The target is the UPF0147 protein ENM88_06095 from Thermofilum.

Target sequence: MAEMPIQIRQALELLKQIADDRGVPRNIRRVATESIEVLLDPKMSPGLKAATVISKLDEVSMDPNTPLFARTKIWQVTSLLEQVKDM

Starting nanobody (VHH) sequence: EVQLVESGGGLVQPGGSLRLSCTASGMISNRYLIGWYRQAPGNQRELAATISSGDETTYADSVKGRFTISRDKNTVYLQMNSLKPEDTAVYYCHLLQRVRPGVVADYWGQGTQVTVSS

This is the structural model for those sequences.
Amino acid sequence: MAEMPIQIRQALELLKQIADDRGVPRNIRRVATESIEVLLDPKMSPGLKAATVISKLDEVSMDPNTPLFARTKIWQVTSLLEQVKDM
Amino acid sequence: EVQLVESGGGLVQPGGSLRLSCTASGMISNRYLIGWYRQAPGNQRELAATISSGDETTYADSVKGRFTISRDKNTVYLQMNSLKPEDTAVYYCHLLQRVRPGVVADYWGQGTQVTVSS
Repeated sequence: MAEMPIQIRQALELLKQIADDRGVPRNIRRVATESIEVLLDPKMSPGLKAATVISKLDEVSMDPNTPLFARTKIWQVTSLLEQVKDM
Repeated sequence: EVQLVESGGGLVQPGGSLRLSCTASGMISNRYLIGWYRQAPGNQRELAATISSGDETTYADSVKGRFTISRDKNTVYLQMNSLKPEDTAVYYCHLLQRVRPGVVADYWGQGTQVTVSS
């Protein structure tokens, strides 16, 4: 029986908070939604899910217009996902 | 649109067992995570167990080995064995899904009370 790493489960929760937060710019909320879709893809391995989402989030985290509170949650998500491996 | 209906809660003695059911009605996509959260009075809602559309499972450390989540079509079950007073809580069914490309939504059930008391 396959396991979903707890880090991915925790990442999903933080991403949903970003996606639902009207104080977060629309482009950042869209990236959060796309990241959730990646993490929910049954065809992707946990490591591929994590790498794909980290790549998407790194792009928005470098944007100087990203609010600090959103950047903090994005950093938390990437930190969690960096722990995920396909072994 | 999507509705989640829980059942199976109740009063049980320590060491007993209960089986919770959650039936999802409405449009369920092929990309989702569904499961059980629980909340005791005065506490934050916490994860108990989840299962994905790819049958990947996650358990909280506090329930691992005692609870088993399973899925049959649009119904998700939580078999709860070796129940402890600490398991007393309202158990909520939760669905997170991609409804369609670019649209993600989540849904909560109304909850079912589980009470473990001698």

Every effect reported here rests on a computational assessment of a predicted complex, so neither the structures nor the outcomes are measured.

## Gly102Thr in CDR3

Bearing the Gly102Thr substitution, the binder is predicted to bind the target less strongly. In the starting design, the backbone of Gly102 forms a hydrogen bond with target Glu37. With threonine, the binder cannot be placed reliably, so there are no new contacts to compare. Threonine branches right beside the backbone and may disfavor the loop shape that this bond needs. The starting design remains the running best.

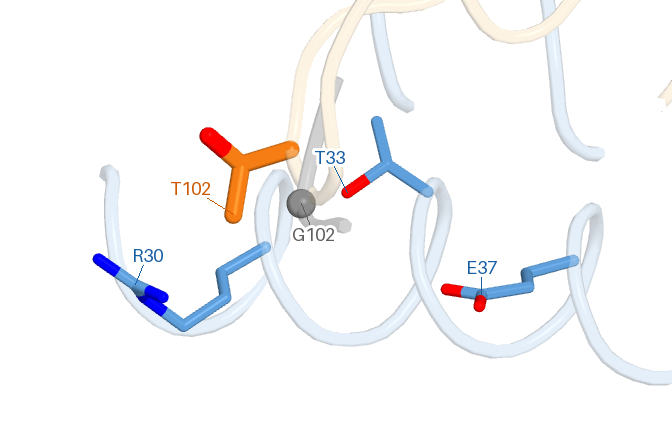
Gly102Thr with target Arg30, Thr33 and Glu37, showing the old side chain in gray, the new one in orange and target residues in blue. In every panel, a dashed line is a polar contact in that particular model; the description keeps to bonds found in a majority of the models.

## Val103Arg in CDR3

Provided Val103Arg is present, the binder's hold on the target is expected to stay about the same. Val103 only grazes target Glu37, and arginine only grazes target Thr33 and Glu37. A positive side chain near a glutamate could form a salt bridge, but that requires suitable geometry, and none appears here. The substitution is not kept.

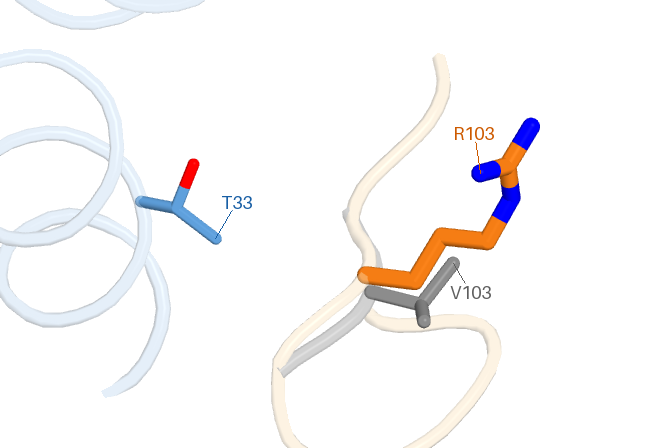
Val103Arg with target Thr33.

## Tyr32Phe in CDR1

The model output for Tyr32Phe is impaired binding to the target. Tyr32 makes only marginal contact with target Leu40, yet removing its hydroxyl leaves the complex without a dependable arrangement. The target contacts do not explain this, although the hydroxyl may help organize the binder's own loops. Tyrosine stays.

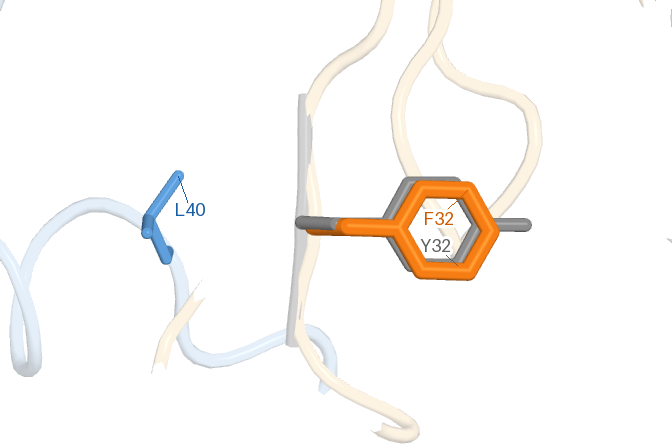
Tyr32Phe with target Leu40, the variant superimposed on the earlier design's pose.

## Gly102Leu in CDR3

Bearing Gly102Leu, the binder is predicted to bind the target far more strongly. The backbone hydrogen bond to target Glu37 survives, and the new side chain rests against Glu34 on the target's helical surface. Even a charged residue such as glutamate has methylene groups that a hydrophobic neighbor can cover.

The position evidently does not require glycine. Leucine branches farther from the backbone than threonine does, which may let it reach the helix without straining the loop. This variant becomes the running best.

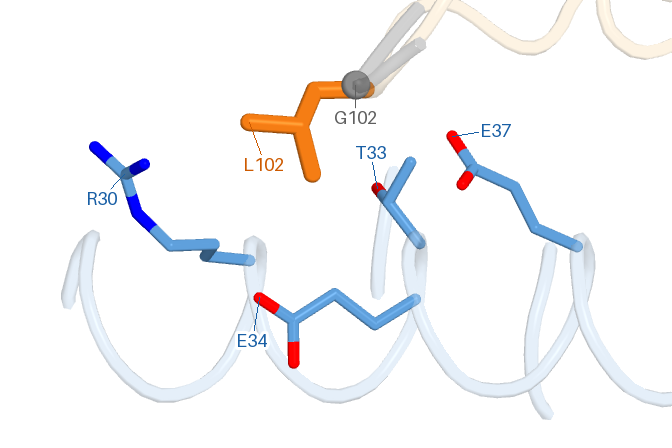
Gly102Leu with target Arg30, Thr33, Glu34 and Glu37.

## Thr50Tyr in CDR2

With Thr50Tyr present, the binder's hold on the target is expected to loosen. Thr50 lightly brushes target Arg9, whereas tyrosine lies against target Thr72 in a different binding pose. The large ring may not fit the original interface, and a contact gained by moving the whole binder need not be an advantage. The running best keeps Thr50.

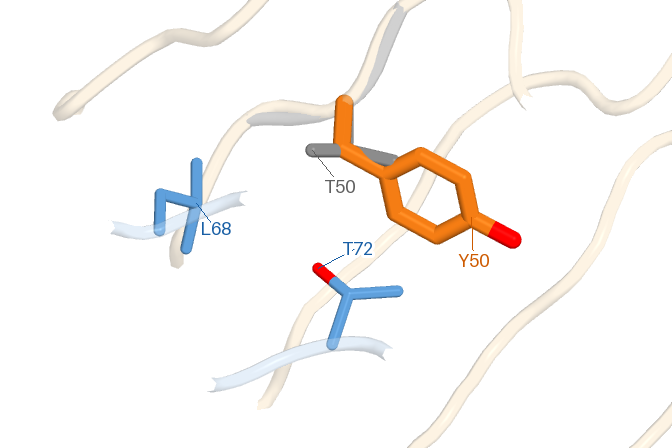
Thr50Tyr with target Leu68 and Thr72, the old binder superimposed on the new pose.

## Tyr32Leu in CDR1

For Tyr32Leu, the model indicates greatly impaired binding to the target. Tyrosine's faint contact with target Leu40 gives way to a complex too uncertain to interpret. Both phenylalanine and leucine fare worse here, which suggests that hydrophobic bulk is not enough and that tyrosine has a structural role. The variant is dropped.

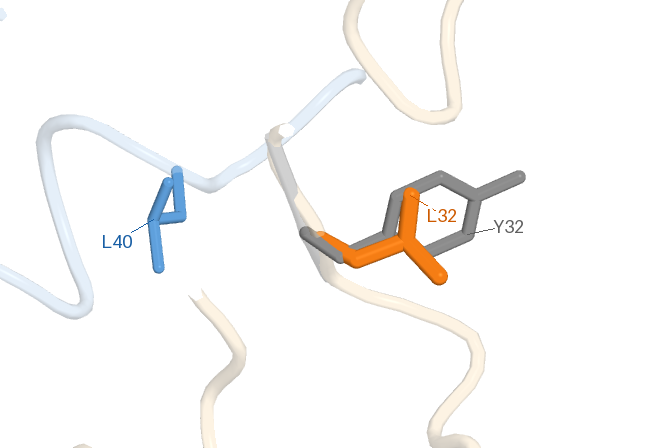
Tyr32Leu with target Leu40, the variant overlaid on the earlier design's pose.

## Arg100Tyr in CDR3

Carrying Arg100Tyr, the binder is predicted to bind the target far less strongly. Arg100 scarcely reaches target Glu37, and the tyrosine variant yields no trustworthy placement. So small a contact does not account for so large a loss. Arginine might contribute through longer-range attraction to the target's acidic residues, or through the shape of CDR3. It is retained.

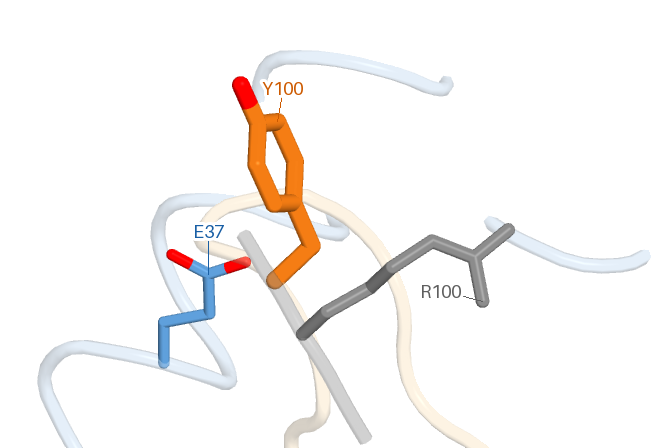
Arg100Tyr with target Glu37, the variant overlaid on the earlier design's pose.

## Asn30Asp in CDR1

Provided Asn30Asp is present, the binder's hold on the target is predicted to tighten. Asparagine and aspartate alike sit at the edge of the interface, just skimming target Pro42. The substitution adds a negative charge with little change in shape, and the contacts offer no reason for the gain. Asp30 joins Leu102 in the running best.

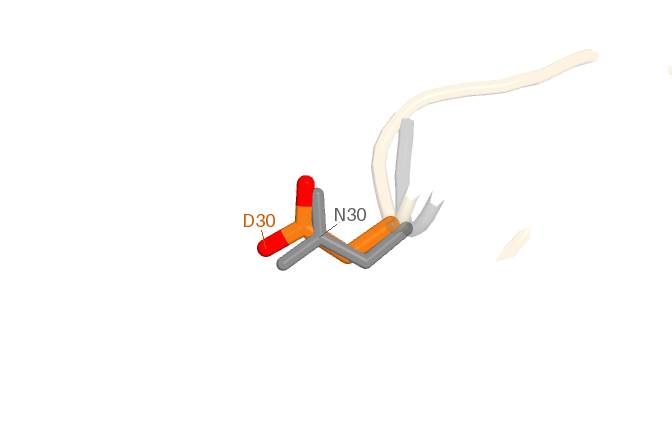
Asn30Asp, with no target residue near enough to be drawn.

## Arg98Val in CDR3

The model output for Arg98Val is improved binding to the target. Arg98 lies against target Glu37 without forming a salt bridge, and valine preserves that packing. A compact side chain may supply the same contact while giving up less freedom of motion on binding. An arginine next to a glutamate is therefore not necessarily earning its place through charge. Val98 is carried forward.

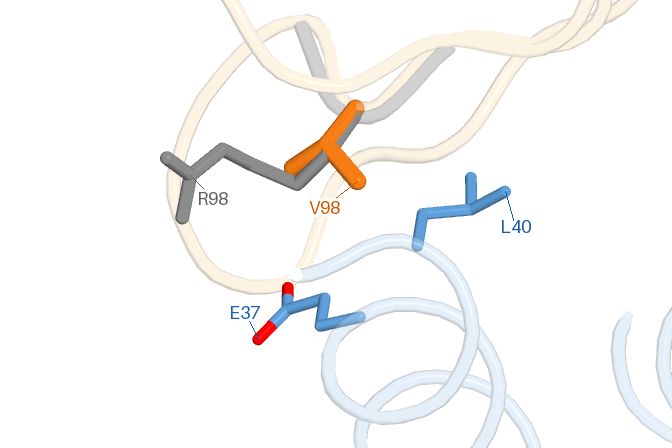
Arg98Val with target Glu37 and Leu40.

## Ala105Glu in CDR3

Bearing Ala105Glu, the binder is predicted to bind the target with about the same strength. Ala105 makes glancing contact with target Lys16. Glutamate does not pair with that lysine or settle against any other target residue, and binder Leu96 also loses its packing against target Leu12. These changes have little net effect, and the running best keeps alanine.

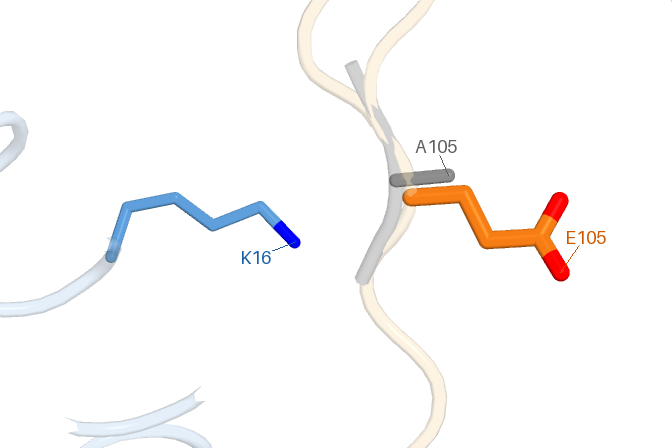
Ala105Glu with target Lys16.

## Asp30Asn in CDR1

With Asp30Asn in place, the binder's grip on the target is expected to hold steady. Either residue only skims target Pro42. This substitution reverses an earlier gain without a matching loss, so the benefit of aspartate is uncertain or depends on the background, which now includes Val98. The running best retains Asp30.

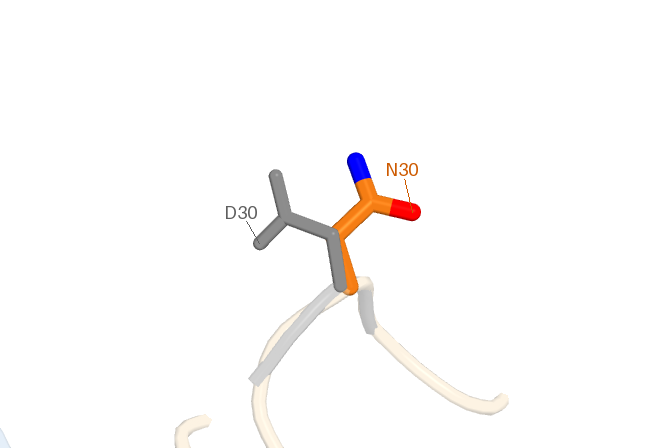
Asp30Asn, with no target residue close enough to show.

## Gly54Ser in CDR2

For Gly54Ser, the model indicates essentially unaltered binding to the target. Glycine and serine both lie at the limit of contact with target Pro42. There appears to be room for a small side chain, but the hydroxyl gains no hydrogen bond to the target. Gly54 stays.

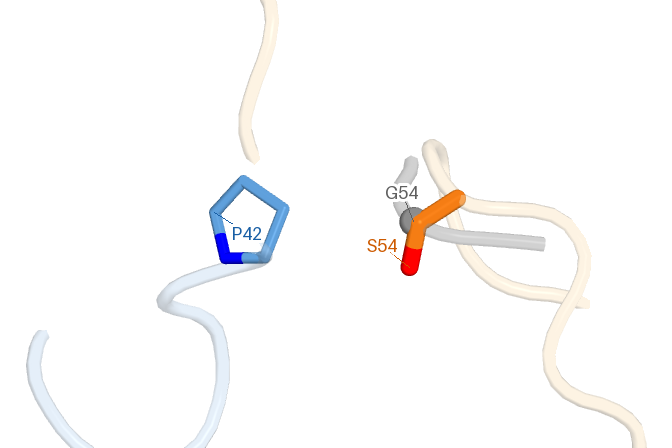
Gly54Ser with target Pro42.

## Asp55Glu in CDR2

Carrying Asp55Glu, the binder binds the target with much the same predicted strength. Both acids brush Met1 and Ala2 at the target's N-terminus. The extra methylene group lengthens the side chain without producing a firmer contact, and the running best is unchanged.

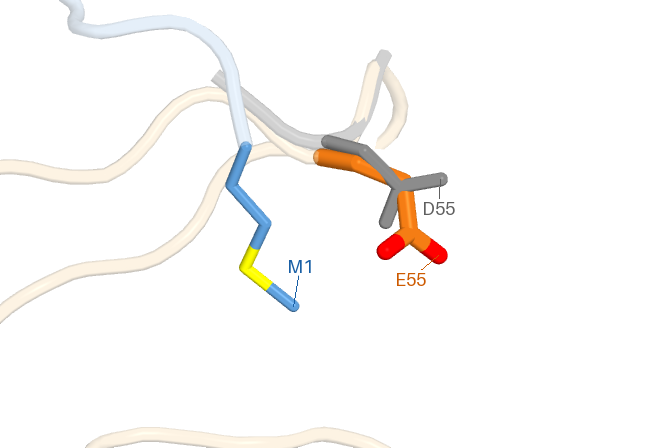
Asp55Glu with target Met1.

## Asp55Gly in CDR2

Provided Asp55Gly is present, the binder's computed hold on the target remains about level. The faint contact with target Met1 disappears, while that with target Ala2 persists. Since neither lengthening nor removing the side chain matters much, it probably contributes little to the interface. Asp55 remains.

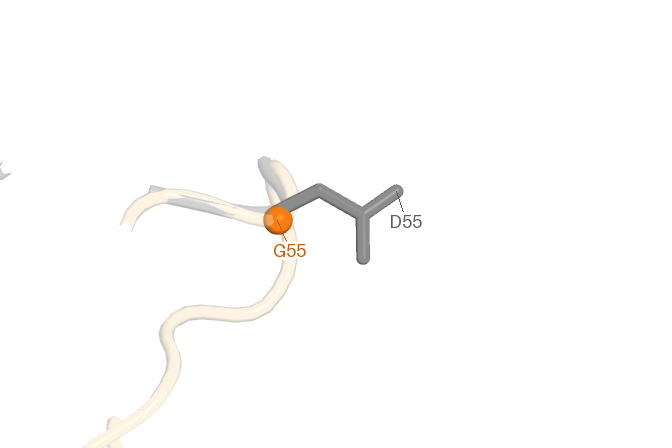
Asp55Gly, with no target residue near enough to appear.

## Thr58Leu in CDR2

The model output for Thr58Leu is improved binding to the target. Thr58 forms a hydrogen bond to the backbone of target Met4 and rests against target Ile6. Leucine gives up that bond but packs against both Ile6 and Arg9 on the target helix. Elsewhere, binder Leu33 loses its packing against target Arg9, and binder Tyr37 loses a hydrogen bond to target Glu13.

The broader nonpolar contact at position 58 plausibly outweighs these losses. Polar groups must shed water to bond with each other, so a hydrogen bond can be worth less than well-fitted hydrophobic surface. The variant becomes the running best.

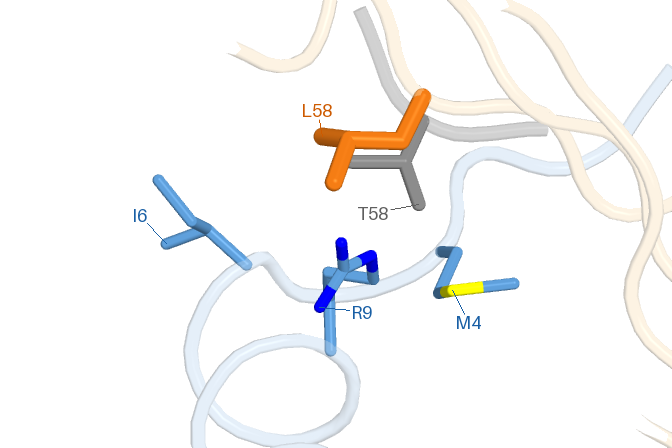
Thr58Leu with target Met4, Ile6 and Arg9.

## Arg31Lys in CDR1

Bearing Arg31Lys, the binder is predicted to bind the target about as strongly as before. Arg31 packs against target Leu40 and Asp41, forms a salt bridge with that aspartate, and donates a hydrogen bond to the backbone of target Glu37. Lysine keeps the packing and the positive charge but makes neither polar link, suggesting that those links matter less than they appear to. The running best keeps Arg31.

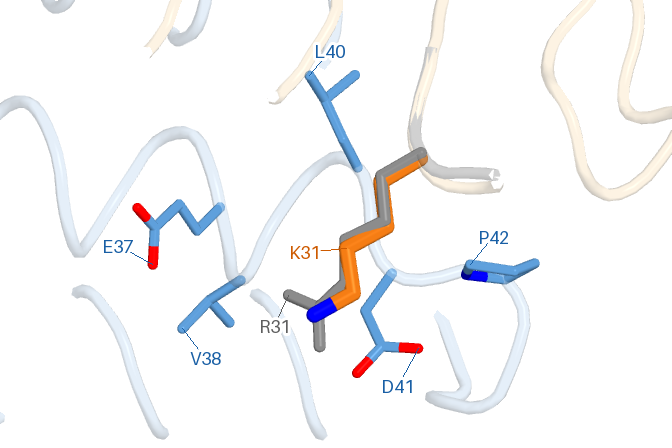
Arg31Lys with target Glu37, Val38, Leu40, Asp41 and Pro42.

## The resulting design

The best design overall is Asn30Asp/Thr58Leu/Arg98Val/Gly102Leu. It is predicted to bind far better than the starting nanobody, and its interface is modelled with confidence.

Final sequence: EVQLVESGGGLVQPGGSLRLSCTASGMISDRYLIGWYRQAPGNQRELAATISSGDETLYADSVKGRFTISRDKNTVYLQMNSLKPEDTAVYYCHLLQVVRPLVVADYWGQGTQVTVSS

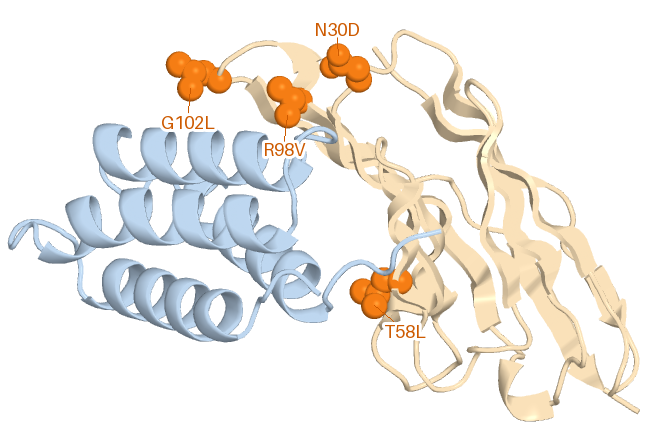
The whole final complex, with the target in pale blue, the binder in pale orange and the side chains that differ from the start as orange spheres.

## What this target wants from a binder

The predictions favor aliphatic side chains laid against the target's helices, even where the target residues are charged. Binder Leu102, the source of the largest gain, covers target Arg30 and Glu34 in the final complex while its backbone bonds to target Glu37. Binder Val98 also meets Glu37, and binder Leu58 covers target Ile6 and Arg9.

Other binder positions carry the modelled interface but are not tested by substitution. In CDR3, hydrophobic Leu96 and Val104 together contact target Leu12, Lys16, Thr33, Ile36 and Leu40, while acidic Asp106 pairs with target Lys16. In CDR2, Glu56 pairs with target Lys49, and the backbone of Thr57 bonds to that of target Ala2 and Met4. Framework residues Tyr37 and Leu47 engage target Arg9.

The predictions also favor keeping binder Tyr32 and Arg100, despite their minimal target contact. Binder position 31 accepts either arginine or lysine, and the advantage of Asp30 is uncertain. The substitutions tried at binder positions 54, 55, 103 and 105 bring no clear predicted gain, even when they put a charge near its opposite. Those to avoid are threonine at 102, bulky tyrosine at 50, phenylalanine or leucine at 32, and tyrosine at 100.